Fitting an antibody to a glycine-rich loop on a RelE/ParE toxin

Glycine gives a binder no side chain to grip, and proline has no backbone NH to donate. The site on this target, a type II toxin-antitoxin RelE/ParE family toxin from Streptomycetaceae, is rich in both, with hydrophobic and charged residues on neighbouring strands and helices. How does an antibody Fv hold such a surface?

Target: MTLTLIWAPRATRQFGTLRQADHPGAKGCAAAVRCLVDEPAPPDAVPIGGSGYYRLHVGEWRAMYRLIEAEGALHVLTVGRVRG

Starting Fv: VH: QVQLPESGPRLVKPSETLSLTCSVSGESVNSRSNTYTWIRQHPGKGLEWIGNIQGGGRTNYSPSLKTRLTISIDTSKNQFYLRLNSATAADTAVYYCARFSETTSKNGNAVRVMDVWGQGTTVTVSS VL: DIVMTQSPLSLPVTPGEPASISCRSSQSVLLIEDMYLLDWYLQKPGQSPQLLIYLASNRFSGVPDRFSGSGSGTYFTLKISRVEAEDVGVYYCMQSLQSPLTFGQGTKVEIK

The two are predicted to dock like this:
Amino acid sequence: MTLTLIWAPRATRQFGTLRQADHPGAKGCAAAVRCLVDEPAPPDAVPIGGSGYYRLHVGEWRAMYRLIEAEGALHVLTVGRVRG
Amino acid sequence: QVQLPESGPRLVKPSETLSLTCSVSGESVNSRSNTYTWIRQHPGKGLEWIGNIQGGGRTNYSPSLKTRLTISIDTSKNQFYLRLNSATAADTAVYYCARFSETTSKNGNAVRVMDVWGQGTTVTVSS
Amino acid sequence: DIVMTQSPLSLPVTPGEPASISCRSSQSVLLIEDMYLLDWYLQKPGQSPQLLIYLASNRFSGVPDRFSGSGSGTYFTLKISRVEAEDVGVYYCMQSLQSPLTFGQGTKVEIK
């Protein structure tokens, strides 16, 4: 069963804004998010309790997503960058 | 429909391994959408999270128990397990298994919650 | 670790009267927007815990509407509008935002 990747409007706006400050990092983050359709719980994704929500770590980037197996969909909910 | 009876020895000697089984009925432990959890309750005390295991085998352990703790799944028997090495009297408790399952909030947001618990099994660690 | 602190720890009640239990977390349990990973459980005497409220304010299926939850940030409240004899037991709040998952100390509700 193939997962559909869905970006929430908030995540899309956050990604667009943050990409302007870090284009190479944004490319890496987008690639890592696309790989989630093949591996929805990779080692770089930290589960948030048992809630079904995950935080993906890609360098300084963080993406929060949710897998809805009944819909065959993975929703990217927010995207952010930590400064370090 | 979903039931999670716990089983295992009631008495464990100090330094031995505490081993418990949760037998899952009404669903498969092999689903990636389920998270299976061990929780314990010391005599006269509150609830303590021990750890959980997701479909696919990924575990998450309480830091205070991590060095002694193994949680595992056997899909052919539809069971998951608690193994706690080097037991001490401080491990005396009622042990529960529980599972996270999906529900929907009044605003339409999906979330998984600990909605099914086993009946609990008492383990005493004593000489 | 996120420490969950309940008040009161003991709550004697008269049937038919309201009851209120508070839970404070040492840091925010916000998942996203207005979703707080804050759940309430009731452990009736001799029973395993049962889920009452999730995401701070959502009643779980089959829970009577006399139970309600509210709160945000680090302060949450469980209310019982009219306590019944079957509501006795120990109430726990729990956060699941951060590992380790942690419970409050429990609030024992009993008939006086």

Numbering runs sequentially along each chain, with no antibody scheme. All structures and binding effects here are computed, and however plausible, none has been measured. Each step mutates the current lead, initially the starting Fv, and is compared with it.

Is the variant with heavy-chain Q54->F, R58->V, V111->S and R112->Q predicted to be better, worse or tied? Far worse. No reliable binding pose emerges. In the starting Fv, heavy-chain Q54 hydrogen-bonds to target Y54, and R58 to the backbone of target P42 and A45. Phenylalanine and valine side chains cannot supply those bonds, though the CDR-H3 mutations beside target S51 may share the blame.

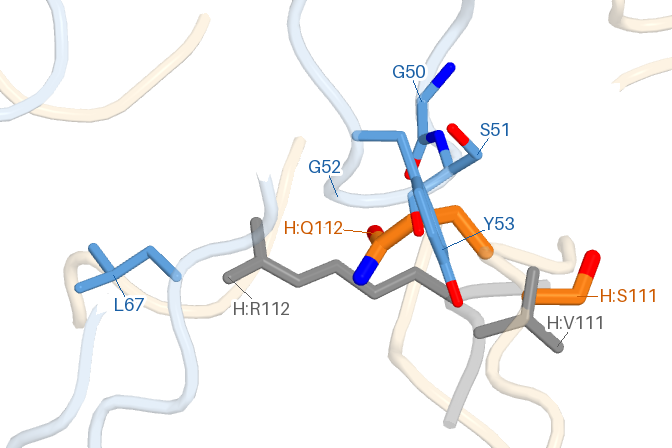
Heavy-chain R112->Q and V111->S overlaid on the earlier pose near target S51 and Y53, with old side chains gray, new ones orange and target residues blue. Only one of the repeated predictions is pictured each time, with dashes for its possible hydrogen bonds; only those that persist from model to model count as bonds in the text.

Should heavy-chain R58->S, E102->F and R112->G with light-chain L101->K keep, gain or lose binding? They are predicted to lose it, and the pose is uncertain. Serine is probably too short to reach the target backbone as heavy-chain R58 does, and glycine removes the side chain lying against target S51 and G52. The other two positions have little contact to lose.

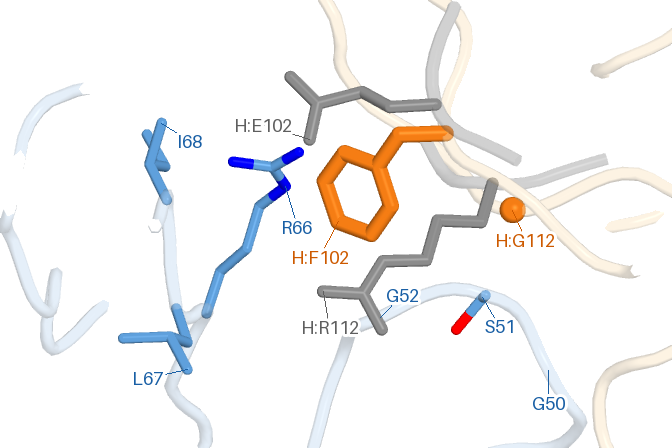
Heavy-chain R112->G and E102->F overlaid on the earlier pose near target S51, G52 and R66.

Do heavy-chain Q54->Y, F100->Y, A110->P and R112->H make a tighter or looser binder? Far tighter, by prediction, and this becomes the current lead. In a shifted pose, heavy-chain Y54 covers target P47 and G49 and hydrogen-bonds to the G49 backbone. Heavy-chain P110 keeps its backbone bond to target Y53 and adds contact with R66 and I68, while Y100 and H112 preserve their predecessors' contacts. A ring suits flat proline and glycine surfaces, and proline may stiffen CDR-H3, but no mutation can be credited alone.

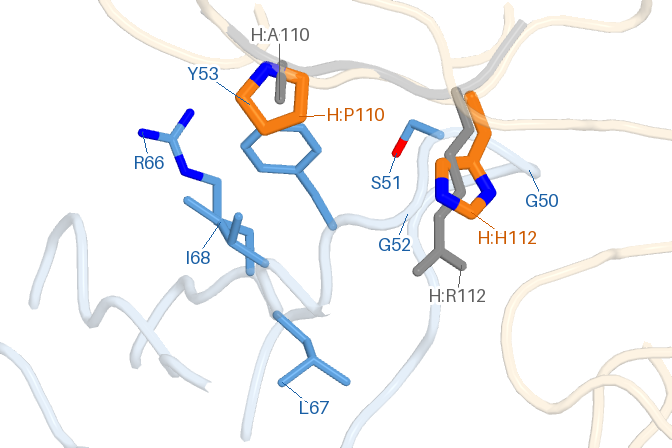
Heavy-chain R112->H and A110->P near target S51, Y53, R66 and I68.

Up, down or flat: predicted binding after heavy-chain R32->Y and Y100->F? Up, and both are carried into the current lead. Heavy-chain R32, in CDR-H1, originally paired with target E69 but has no stable contact after the shift. Tyrosine nestles among target M1, P40, A41, L67 and E69, and its backbone bonds to E69, as does that of heavy-chain S33. Heavy-chain F100 still rests on target G50, whose backbone now bonds to light-chain S96. Filling the largely nonpolar patch is a plausible reason, though it is not tested alone.

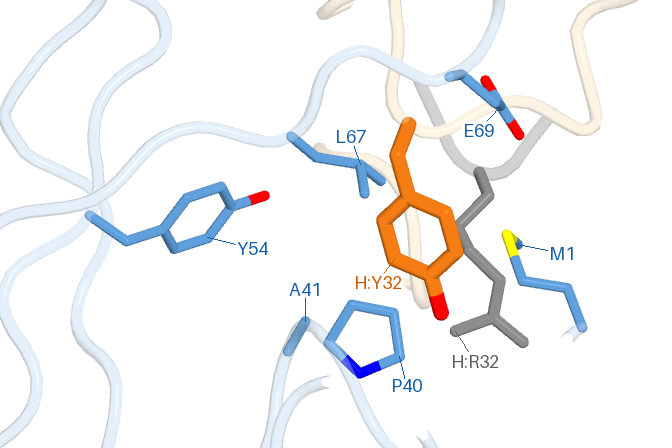
Heavy-chain R32->Y among target M1, P40, A41, L67 and E69.

Better, worse or a tie for heavy-chain S33->R with F100->Y? Worse, in the model. Arginine trades the serine's hydrogen bonds to target E69 for a salt bridge, while heavy-chain S31 loses E69 and Y32 loses target M1 and P40. Position 100 touches target G50 either way. The new charge pair may not repay the disturbance around it.

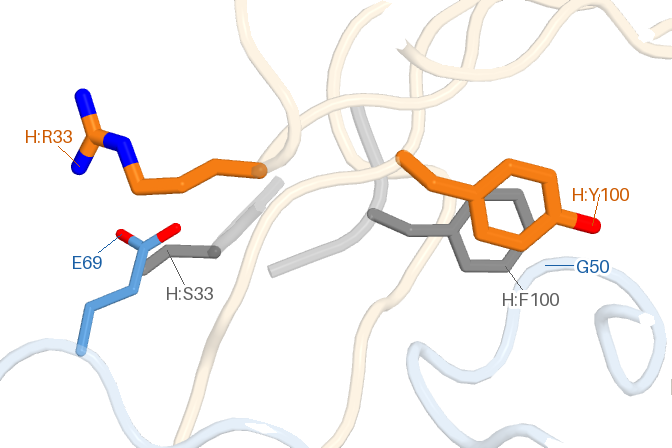
Heavy-chain S33->R and F100->Y with target E69 and G50.

Are heavy-chain Y54->N and R58->K with light-chain I32->L and L101->W expected to keep, gain or lose binding? To lose a great deal, with no dependable pose. Asparagine lacks the ring that covers target P47, and lysine lacks the branched donor group that reaches the backbone of target P42, P43 and A45. The light-chain mutations also reshape contacts with target R10, M64, T78 and G49, so the cause is unresolved.

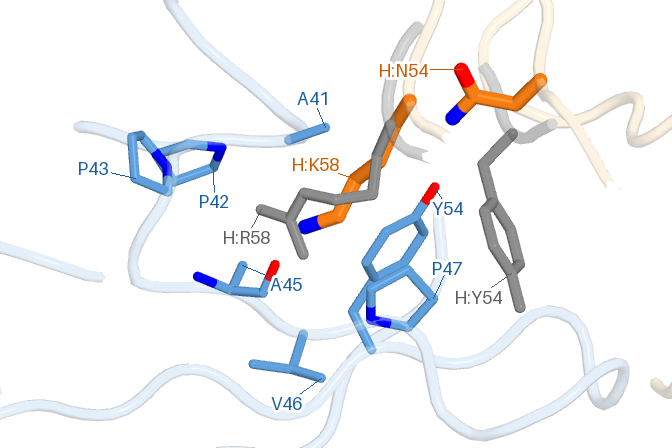
Heavy-chain R58->K and Y54->N overlaid on the earlier pose near target P42, P43, A45 and P47.

Is the Fv tighter or looser with heavy-chain S33->G and light-chain L31->G, S96->D and L101->R? Much looser, the prediction says, and it finds no clear placement. The glycines remove a hydroxyl bonded to target E69 and a leucine seated against target I48, Y53 and M64. The other mutations put charges beside target G49 and G50, which offer no countercharge.

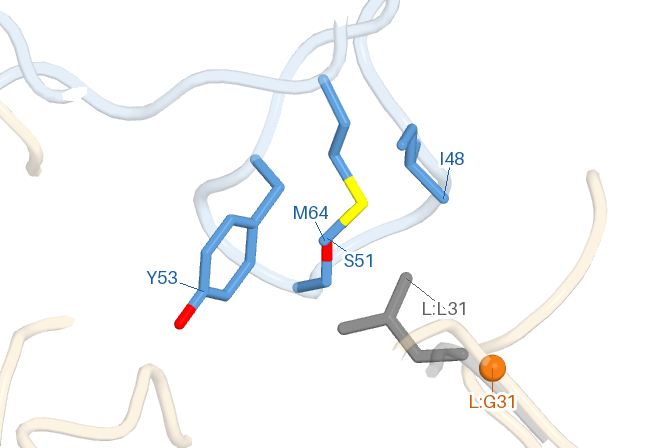
Light-chain L31->G overlaid on the earlier pose near target I48, Y53 and M64.

Does computed binding go up, down or stay flat with heavy-chain F100->D and P110->V plus light-chain L31->G and I32->L? Sharply down, without a trustworthy pose. A carboxylate replaces the ring over target G50, the proline against target R66 goes, and both hydrophobic CDR-L1 residues change. Lost nonpolar contact is a likely contributor.

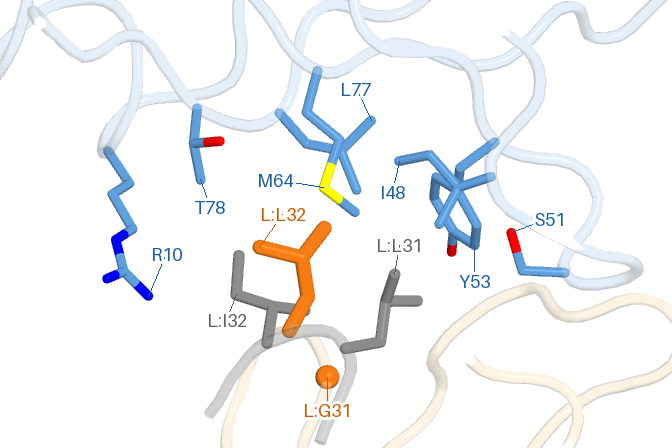
Light-chain I32->L and L31->G overlaid on the earlier pose near target I48, M64 and T78.

How does light-chain L31->R with M35->L rate: better, worse or tied? Far worse by prediction, with the pose unresolved. Light-chain M35 only grazes target Y53, so suspicion falls on position 31, where arginine would bring a charge into the hydrophobic patch of target I48, Y53 and M64.

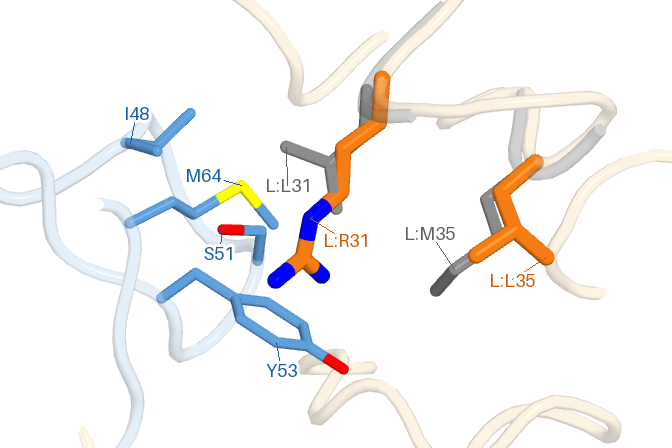
Light-chain L31->R and M35->L overlaid on the earlier pose near target I48, Y53 and M64.

Will heavy-chain Y32->K with light-chain L31->Y, L37->S and L101->H keep, gain or lose binding? A large loss is expected, and no convincing complex forms. Lysine replaces the ring beside target P40 and L67, while three leucines that touch target I48, S51 and G49 become bulkier or more polar. Any of these could spoil the fit.

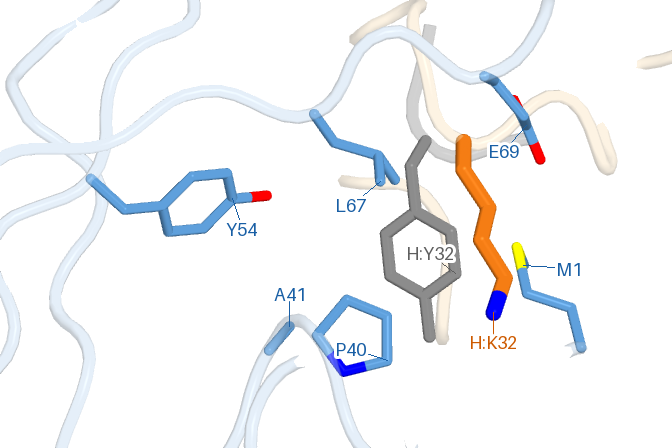
Heavy-chain Y32->K overlaid on the earlier pose near target P40, L67 and E69.

Tighter or looser with heavy-chain N52->T and light-chain L31->M? Looser, as modelled. Methionine still touches target I48 and Y53 but misses M64, and heavy-chain position 52 loses its faint contact with target G49. Leucine's branched shape may matter here as well as its hydrophobicity.

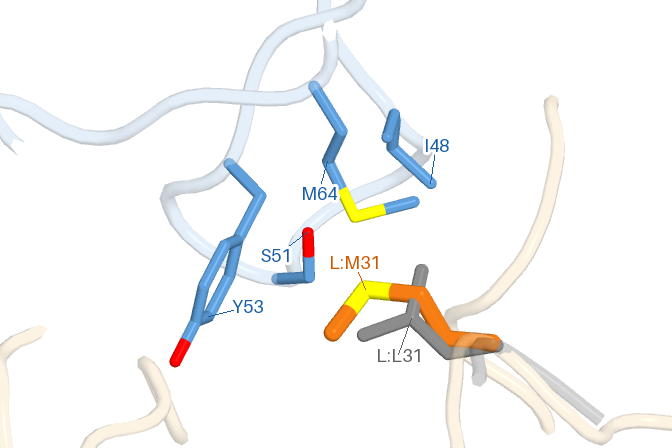
Light-chain L31->M beside target I48, Y53 and M64.

Up, down or flat after heavy-chain Y32->H and light-chain L37->A? Far down, in the prediction. The pose shifts, and histidine touches only target I68, leaving the tyrosine's patch. Heavy-chain S31 and S33 lose their bonds to target E69, and alanine has no stable contact where leucine met target S51. New contacts from heavy-chain Y54 and E102 apparently do not compensate.

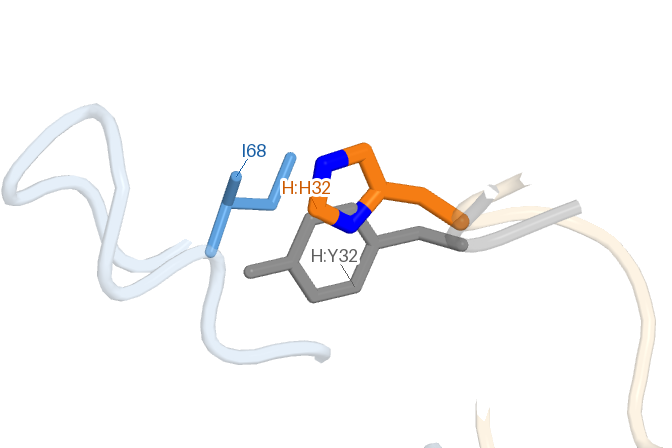
Heavy-chain Y32->H near target I68, with the old binder overlaid on the new pose.

Is heavy-chain S33->G with V111->P better, worse or level? Predicted far worse. Glycine keeps the backbone bond to target E69 but lacks the hydroxyl's bond. Proline adds target Y53 to the valine's contact with S51, yet neighbouring heavy-chain P110 loses target Y53 and R66, and Y32 loses target M1. Consecutive prolines may distort CDR-H3.

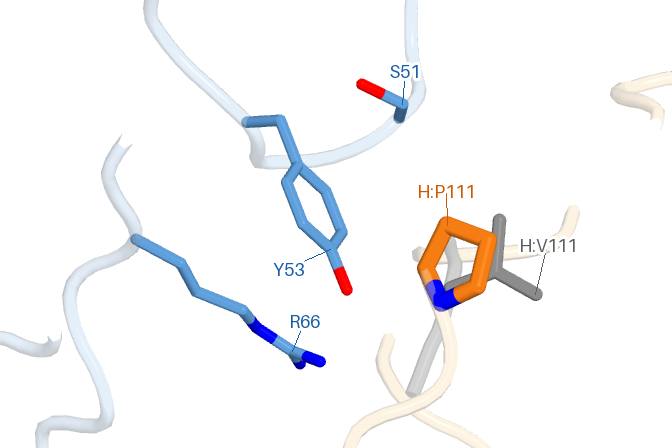
Heavy-chain V111->P near target S51, Y53 and R66.

Is binding likely to be kept, gained or lost with heavy-chain F100->Y and light-chain L101->S? Lost, by prediction. The ring stays on target G50, but serine gives up the leucine's contact with target G49. Some contacts appear elsewhere, while the backbone bonds of light-chain S96 and heavy-chain Y32 disappear, as does a salt bridge from heavy-chain E102 to target R66. Either mutation could be responsible.

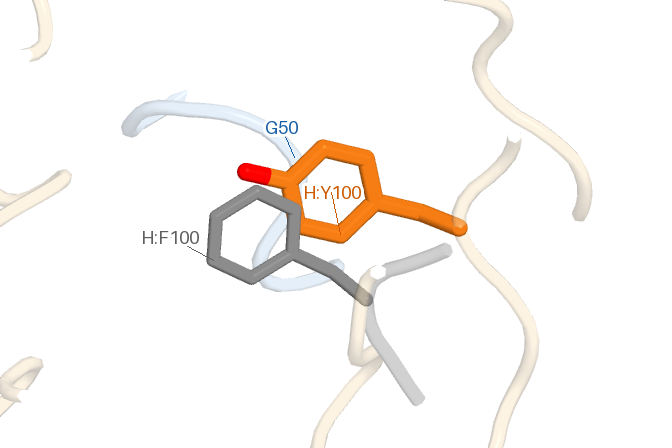
Heavy-chain F100->Y beside target G50.

Do heavy-chain Y32->S and S33->R tighten or loosen the complex? They are predicted to loosen it greatly. Arginine touches target L67 and forms a salt bridge with E69, but serine makes no lasting contact. The pose moves, and heavy-chain S31 and R58 lose bonds to target E69 and P43. The salt bridge seems a poor substitute for the ring.

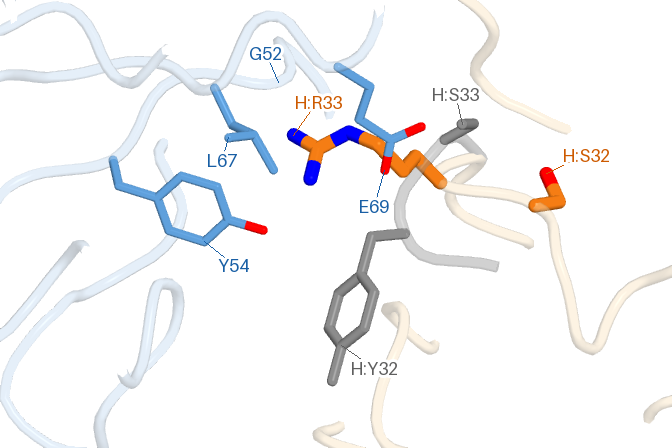
Heavy-chain Y32->S and S33->R near target L67 and E69, with the old binder overlaid on the new pose.

Which way does expected binding move with heavy-chain Y32->S and G55->L: up, down or neither? Steeply down. Serine again vacates the patch, and leucine finds no stable contact where glycine brushed target A41 and Y54. As the pose shifts, heavy-chain S31 loses target E69 and R58 loses target P42, suggesting that the tyrosine helps position its surroundings.

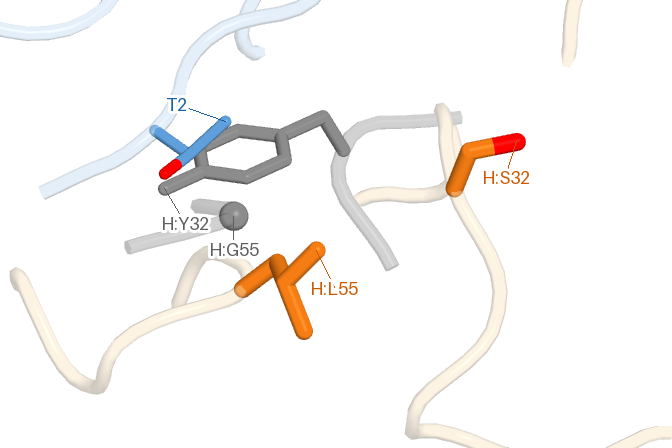
Heavy-chain Y32->S and G55->L near target T2, with the old binder overlaid on the new pose.

Better, worse or tied with heavy-chain S31->Y, Y54->E, E102->D and H112->F? Far worse, as computed. Aspartate keeps the salt bridge to target R66 and gains Y53, but the pose shifts. Tyrosine loses the serine's bond to target E69, glutamate abandons target P47 and G49, and phenylalanine touches target S51 without the backbone bond. The losses seem to outweigh the gains.

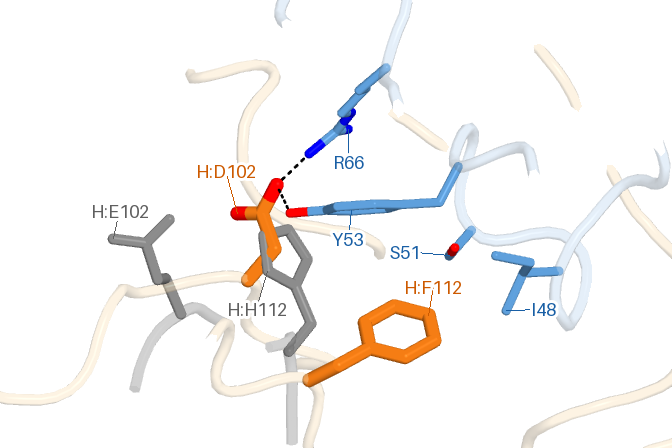
Heavy-chain H112->F and E102->D near target S51, Y53 and R66, with the old binder overlaid on the new pose.

The best design comes from the fourth step and carries heavy-chain R32->Y, Q54->Y, A110->P and R112->H, with F100 restored. It has a confidently modelled interface and is predicted to bind far better than the start.

Final Fv: VH: QVQLPESGPRLVKPSETLSLTCSVSGESVNSYSNTYTWIRQHPGKGLEWIGNIYGGGRTNYSPSLKTRLTISIDTSKNQFYLRLNSATAADTAVYYCARFSETTSKNGNPVHVMDVWGQGTTVTVSS VL: DIVMTQSPLSLPVTPGEPASISCRSSQSVLLIEDMYLLDWYLQKPGQSPQLLIYLASNRFSGVPDRFSGSGSGTYFTLKISRVEAEDVGVYYCMQSLQSPLTFGQGTKVEIK

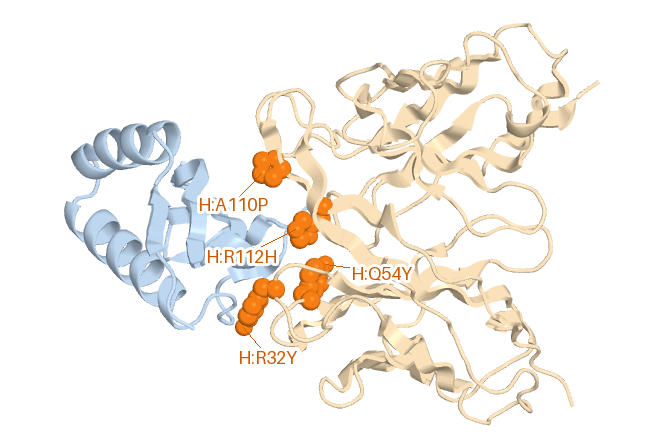
The final complex, target pale blue and binder pale orange, with side chains that differ from the start as orange spheres.

What does this target want? The predictions favor rings over its flat or nonpolar surfaces: heavy-chain Y32 at target P40, A41 and L67, Y54 over target P47, and F100 over target G50. They favor bonds to exposed target backbone, from the heavy-chain R58 side chain and from the backbones of heavy-chain P110 and H112 and light-chain S96 and L97. Target E69 appears best served by small hydroxyls at heavy-chain 31 and 33, while heavy-chain E102 and light-chain E33 pair with target R66 and R10.

On the light chain, the predictions favor branched hydrophobic residues: L31 against target I48, Y53 and M64, I32 against target M64 and T78, and L37 and L101 along the glycine-rich loop. They disfavor shrinking these side chains or the rings, placing charge on nonpolar patches, and trading a hydrogen-bond network for a salt bridge. Because every step combines mutations, each single-position preference remains an inference.